The binder covers a largely helical patch of SirA, a sporulation inhibitor of replication protein from Virgibacillus, where aromatic and aliphatic side chains lie among charged ones. It is an 88-residue minibinder that meets this surface mainly through its first helix.

Target sequence: MDAYSIYWIKEEVAAHYFHKSNLLYHFFKDYRNDLSNDILKKQFNYITRSFPESRLISHIKNYYNNAFMLQFNGSQLIIHQKKTYISLHMDEKQLKFRCNSLQDAEEILFPMLRSFHSNLFITGRNVNNFGWISPIITSNHGNQSEQVLYSFL

Starting binder: MSREDLEEFLGFAYFLQYFGPGAFEEEAEKGEEVAENEEAEEVEEIVKEEVEKAKTVKDLERAILRKFGKNLEKNLNNLIKAARKLLQ

This is the structural model for those sequences.
Amino acid sequence: MDAYSIYWIKEEVAAHYFHKSNLLYHFFKDYRNDLSNDILKKQFNYITRSFPESRLISHIKNYYNNAFMLQFNGSQLIIHQKKTYISLHMDEKQLKFRCNSLQDAEEILFPMLRSFHSNLFITGRNVNNFGWISPIITSNHGNQSEQVLYSFL
Amino acid sequence: MSREDLEEFLGFAYFLQYFGPGAFEEEAEKGEEVAENEEAEEVEEIVKEEVEKAKTVKDLERAILRKFGKNLEKNLNNLIKAARKLLQ
Repeated sequence: MDAYSIYWIKEEVAAHYFHKSNLLYHFFKDYRNDLSNDILKKQFNYITRSFPESRLISHIKNYYNNAFMLQFNGSQLIIHQKKTYISLHMDEKQLKFRCNSLQDAEEILFPMLRSFHSNLFITGRNVNNFGWISPIITSNHGNQSEQVLYSFL
Repeated sequence: MSREDLEEFLGFAYFLQYFGPGAFEEEAEKGEEVAENEEAEEVEEIVKEEVEKAKTVKDLERAILRKFGKNLEKNLNNLIKAARKLLQ
């Protein structure tokens, strides 16, 4: 299974780096590879927002209907639909999830996250995949063609 | 300003070190009061003065961007020193 982290990026950073997502990806790799580095930690805290866990849990419960099975265990959640499942772990400064494919995540996880908030940035932990869950620009006309921006290396 | 606010201001200075001032370029272009390559003591006094005036960390960030303007990157090392000294 592939492992991913989702960070909630502050508005001014997201607006400027939307088209420079490789720079954000390399930063998060630097951060993960040197957790004892106080400078990287301060930089990480500066560019990210905290997930309000109780509000996120309420949003999840309200978003998914009876076609889904939700299994909560503290900060961990398993979302089932048919043969597909996603495991999600909720931390203050990131969401971690595992999936068999990003298509599964796009089917059952990302739509919920898009309705929660914008500027969520995904990074692969064991794969070189990254990008924005929501495009910033393109919700015009109700004829919305949502794009999830994944950069494949 | 609280210690937590000053920690966030240090984070702003470290952000500029890693990413550059590009995300704040519009605000920085409005400023131009500090000369290129100011001495560490002068930068420290500027930062102390702006900390006393600011009500929020965002006000402080904006004031620093306007004060240094185009010269922000050239004064960044001294800005970081000044920010660290506020927390001592």

All structures and binding effects here are computed, and would need experiments to confirm them. Each mutant of the binder is compared with the reference, the best design so far, initially the starting binder.

## Mutant 1

In helix 1, Gly11 grazes target Lys42 and Tyr46, while Phe12 rests against that tyrosine. What does G11A/F12I do?

Prediction: Predicted affinity decreases sharply, and no reliable binding pose emerges. The added methyl may crowd the target, or isoleucine may replace the ring poorly.

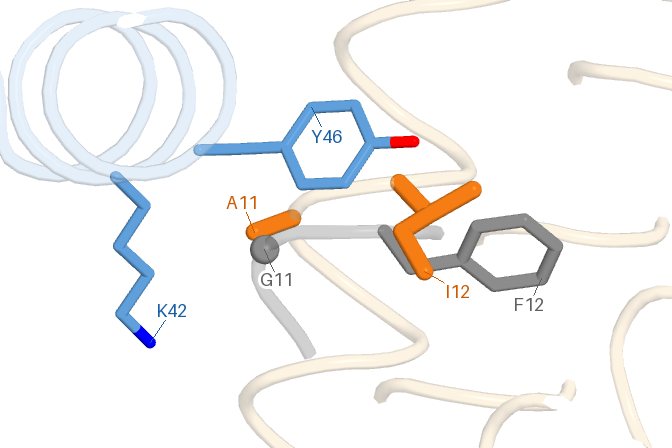
G11A/F12I near target Lys42 and Tyr46, with old side chains gray, new ones orange and target residues blue. In every panel, a dashed line is a polar contact in that particular model; the discussion ignores those that don't recur across predictions.

## Mutant 2

Binder Phe12 and Phe15 both touch target Tyr46, and Phe15 also reaches target Val13 and Ile47. How does F12M/F15L fare?

Prediction: It is predicted to impair binding severely, leaving the binder's placement uncertain. Both replacements are hydrophobic, so ring shape or size probably matters at one position or both.

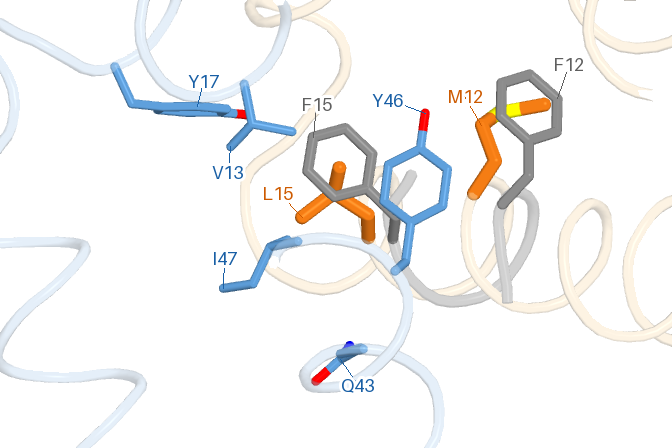
F12M/F15L with target Val13, Tyr46 and Ile47.

## Mutant 3

F12L/A23Y changes the ring beside target Tyr46 and a loop alanine lying against target His16. What follows?

Prediction: The predicted effect is strongly negative, with no dependable complex. Either losing the ring or enlarging the loop residue could be responsible.

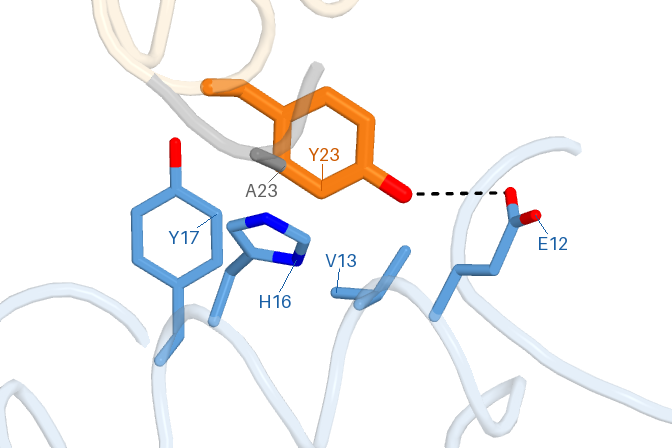
A23Y among target Glu12, Val13, His16 and Tyr17.

## Mutant 4

What happens with G11A/A23E, which alters the small residues beside target Tyr46 and His16, respectively?

Prediction: The mutant is far inferior by the score. Ala11 meets target Tyr46, and Glu23 keeps target His16 while forming a salt bridge with target Lys20. Losses elsewhere, including binder Phe19's backbone hydrogen bond with target Tyr17, may outweigh the gains.

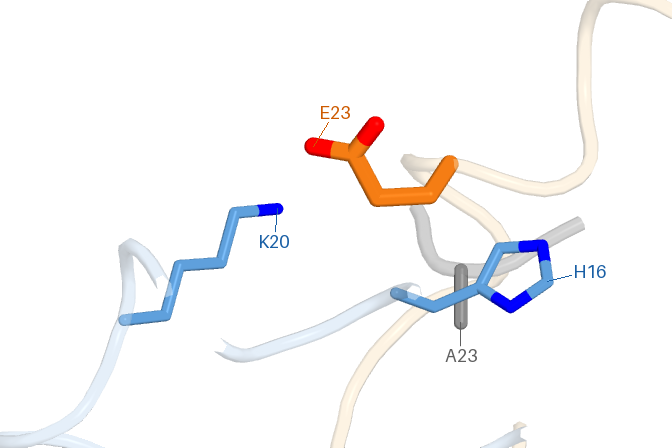
A23E near target His16 and Lys20, with the old binder laid onto the new pose.

## Mutant 5

Tyr18 in helix 1 touches target Phe27, Leu40 and Gln43 and hydrogen-bonds to target Asp30. Asn77 in helix 5 has no lasting target contact. What does Y18R/N77D bring?

Prediction: Predicted affinity increases greatly, and this becomes the reference. Arg18 still lies against target Phe27 and Gln43 and now forms a salt bridge with Asp30. A long side chain with a positive tip plausibly suits this site, though Asp77 may also contribute.

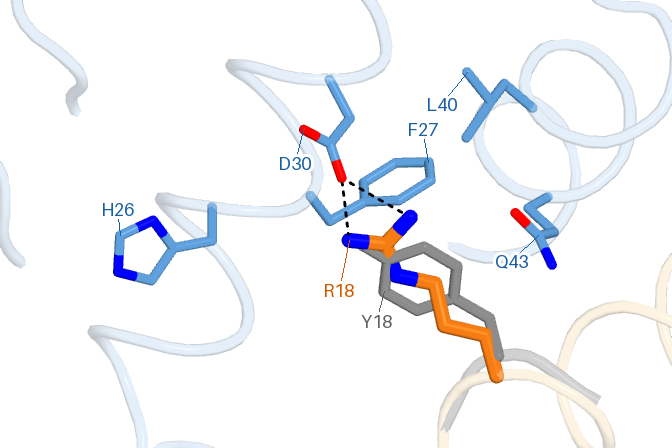
Y18R with target Phe27, Asp30, Leu40 and Gln43.

## Mutant 6

Binder Gly11 skims target Lys42 and Tyr46, and loop residue Phe24 leans on target Glu12 and Tyr46. How does G11M/F24R compare?

Prediction: It is predicted to be highly damaging, and the pose is unresolved. Methionine may not fit the glycine's space, or arginine may lose useful aromatic packing.

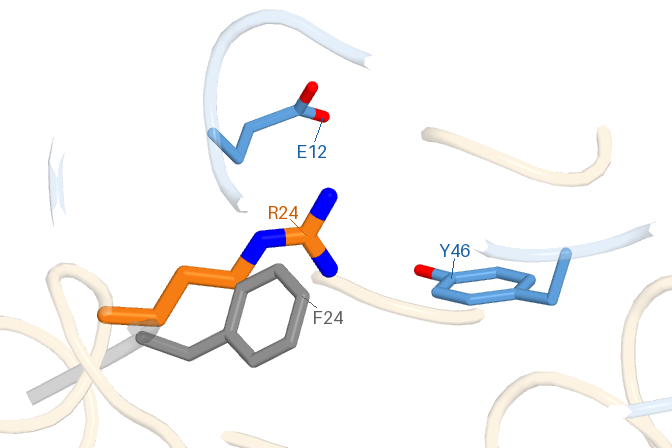
F24R near target Glu12 and Tyr46, with the mutant laid onto the reference pose.

## Mutant 7

Tyr14 in helix 1 contacts target Ile39, Lys42 and Gln43, while binder Arg18 pairs with target Asp30. What comes of Y14F/R18Y?

Prediction: Predicted affinity decreases steeply. Phe14 preserves the old contacts, including a backbone hydrogen bond with target Gln43, but Tyr18 trades the salt bridge for a hydrogen bond. This again suggests that Arg18's charge matters, without clearing Y14F.

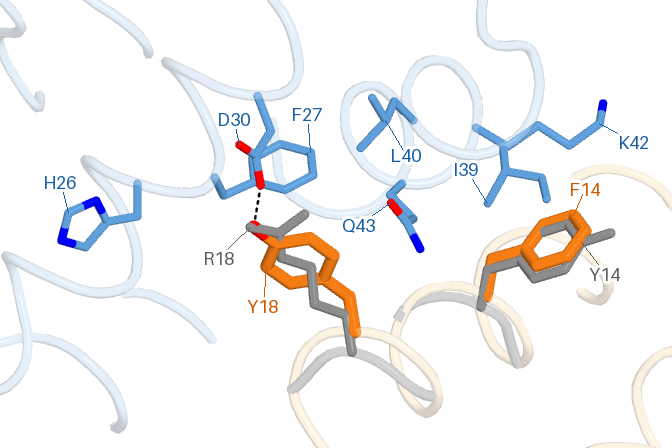
Y14F/R18Y with target Phe27, Asp30, Ile39, Lys42 and Gln43.

## Mutant 8

Neither Ala28 in helix 2 nor Glu73 in helix 5 consistently touches the target. Where does A28V/E73L stand?

Prediction: It is predicted to improve binding and becomes the reference, retaining Y18R/N77D. Neither new residue makes steady target contact, although binder Phe19 picks up target Ile47. The contacts offer no direct explanation; altered packing within the binder is one possibility.

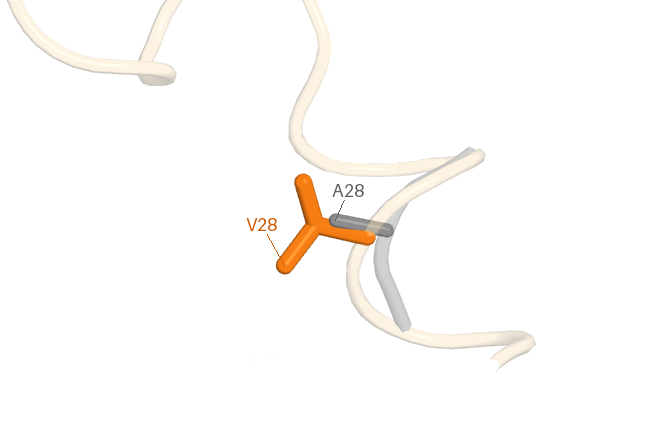
A28V, with no target residue close enough to draw.

## Mutant 9

Binder Gly11 still brushes target Lys42 and Tyr46, and Ala23 still meets target His16. What does G11A/A23E do in this background?

Prediction: The predicted effect is again strongly negative, this time without a trustworthy pose. At least one of these positions seems to need its small residue.

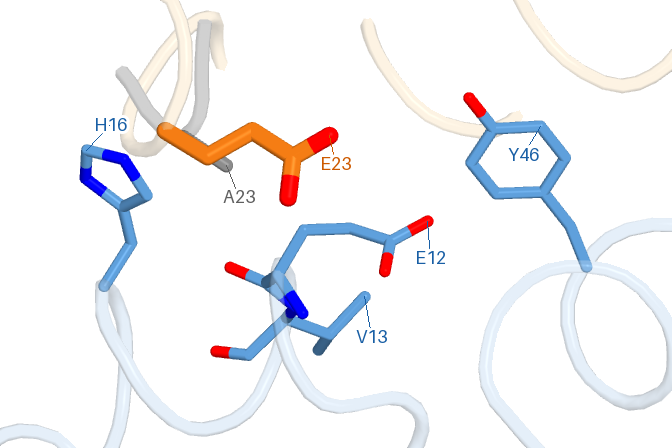
A23E near target Glu12, Val13, His16 and Tyr46.

## Mutant 10

Binder Tyr14 lies across target Ile39, Lys42 and Gln43, whereas Gln17, one turn along, only just reaches that isoleucine. How does Y14Q/Q17W turn out?

Prediction: It is predicted to impair binding greatly, and no clear pose emerges. Glutamine may cover the patch poorly, or tryptophan may be too bulky.

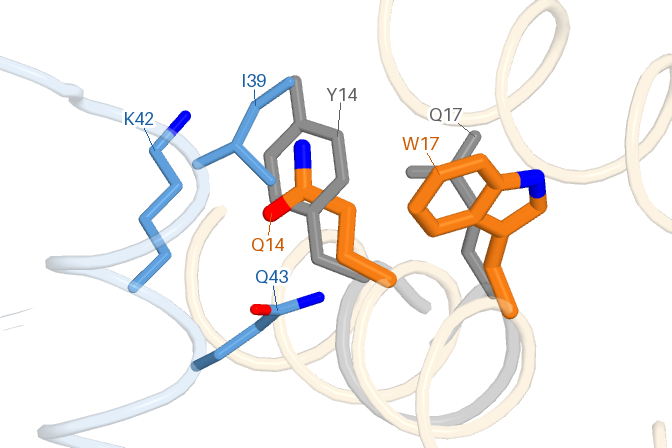
Y14Q/Q17W with target Ile39, Lys42 and Gln43.

## Mutant 11

Leu10 in helix 1 rests on target Lys42, and Glu26 in helix 2 has no regular target partner. What about L10I/E26R?

Prediction: The mutant is inferior by the score. Ile10 keeps the lysine contact and Arg26 gains none. Binder Arg84 forms a salt bridge with target Asp38, while binder Glu8 loses its packing against target Tyr46. The cause is unclear, though isoleucine's lower helix propensity could contribute.

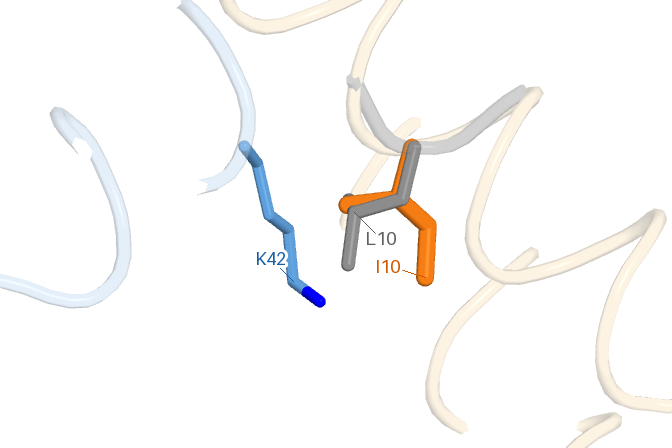
L10I beside target Lys42.

## Mutant 12

Binder Tyr14 covers target Ile39, Lys42 and Gln43, and its neighbour Phe15 covers target Val13, Tyr46 and Ile47. What is the effect of Y14N/F15L?

Prediction: Predicted affinity decreases markedly, and the binder cannot be placed reliably. Shrinking adjacent aromatic residues probably removes too much packing surface.

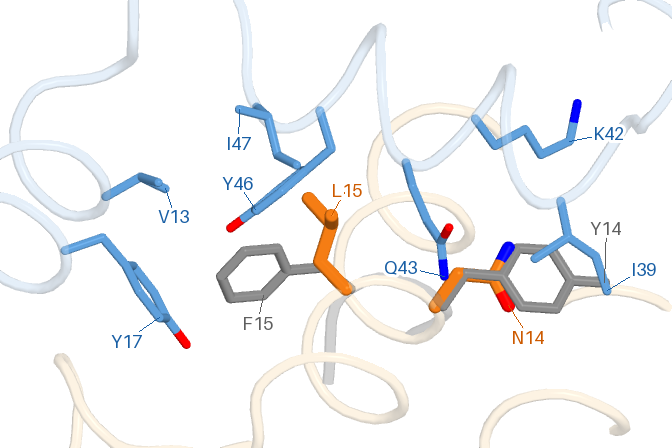
Y14N/F15L near target Ile39, Gln43, Tyr46 and Ile47, with the mutant laid onto the reference pose.

## Mutant 13

Binder Gln17 lightly touches target Ile39, while Glu61 in helix 4 both presses against and hydrogen-bonds to target Tyr46. How does Q17I/E61Y fare?

Prediction: It is predicted to be very damaging, with no credible pose. Tyrosine may disrupt the glutamate's fit, but Ile17 cannot be excluded as a cause.

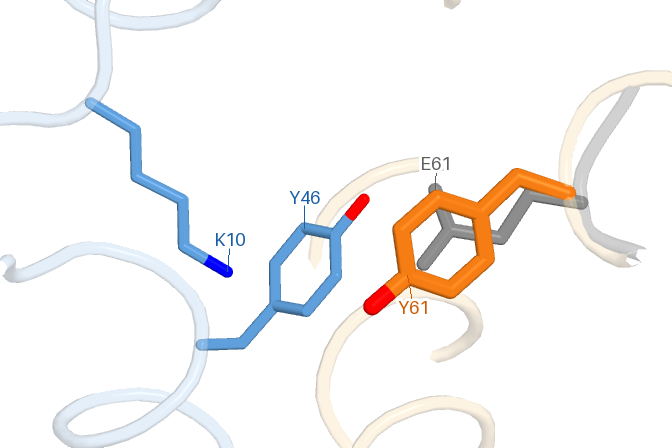
E61Y near target Lys10 and Tyr46, with the mutant laid onto the reference pose.

## Mutant 14

Y14D/F15L puts an acid in place of the ring beside target Lys42, and leucine in place of the ring beside target Ile47. What results?

Prediction: The mutant is far inferior by the score, and its pose is uncertain. Any attraction to the lysine apparently cannot make up for the missing rings.

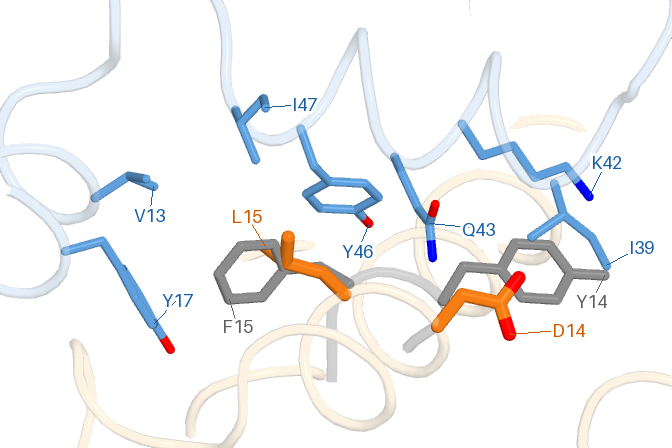
Y14D/F15L with target Val13, Ile39, Lys42, Tyr46 and Ile47.

## Mutant 15

In the binder's loops, Ala23 touches target His16 and Thr56 has no persistent target contact. What does A23E/T56N do?

Prediction: It is predicted to impair binding substantially. Glu23 keeps the histidine contact and Asn56 makes none. However, binder Gly22 loses its backbone hydrogen bond with target His16, and binder Phe24 leaves target Glu12 and Tyr46. Despite added helix 1 contacts, glutamate may unsettle this loop, though its effect is not isolated.

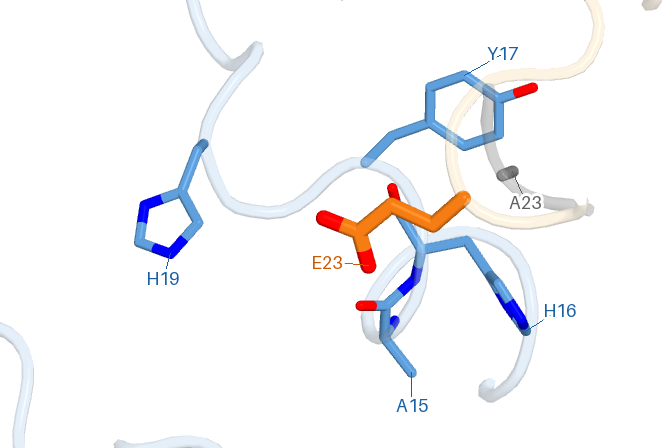
A23E near target Ala15, His16, Tyr17 and His19, with the old binder laid onto the new pose.

## Mutant 16

Binder Tyr14 spans target Ile39, Lys42 and Gln43, and binder Glu61 hydrogen-bonds to target Tyr46. How does Y14E/E61Q compare?

Prediction: The predicted effect is heavily negative, with no reliable complex. Glutamine can still form hydrogen bonds, so the lost ring seems the likelier cause, although either mutation could matter.

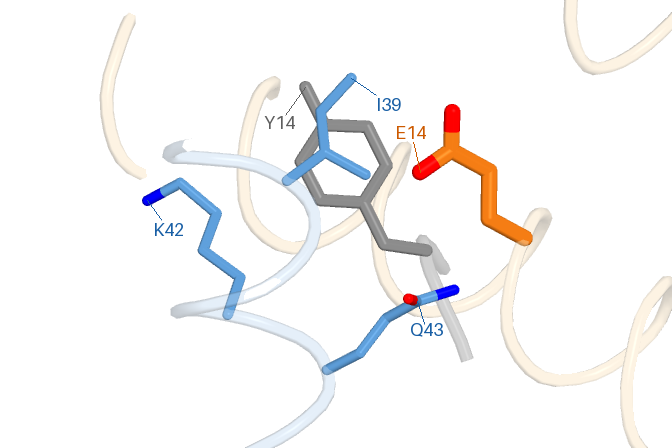
Y14E with target Ile39, Lys42 and Gln43.

## What SirA wants from a binder

The best design is mutant 8, carrying Y18R/A28V/E73L/N77D, with predicted affinity far above that of the start.

Final binder: MSREDLEEFLGFAYFLQRFGPGAFEEEVEKGEEVAENEEAEEVEEIVKEEVEKAKTVKDLERAILRKFGKNLLKNLDNLIKAARKLLQ

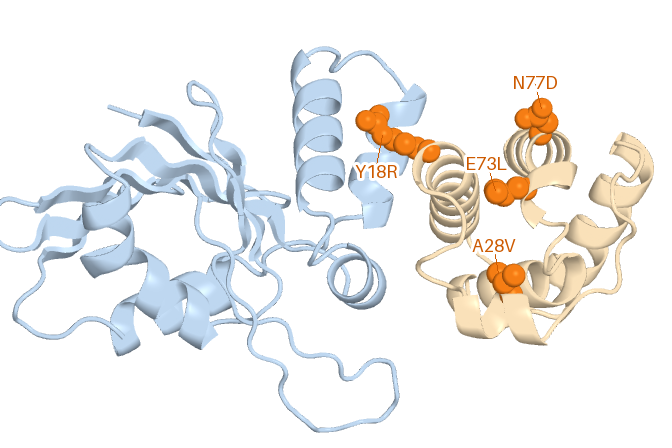
The final complex, with the target pale blue, the binder pale orange and side chains that differ from the start as orange spheres.

The predictions favor a first helix with aromatic residues at binder positions 12, 14 and 15, covering the target from Ile39 to Ile47, and arginine at 18 to pair with target Asp30. Binder Phe19, never mutated, extends the packing to target Tyr17 and Phe27. Around this core, the favored design keeps binder Gly22 and Ala23 against target His16, and binder Phe24 and Glu61 against target Tyr46. Binder Glu8 and Lys58 add salt bridges to target Lys10 and Glu12. Away from the interface, binder Val28 and Leu73 are favored as a pair.

The predictions argue against removing the binder's core rings at 12, 14 and 15, enlarging its Gly11 or Ala23, or placing bulky hydrophobic residues at 17. Because every mutant carries two mutations, these single-position preferences remain inferences.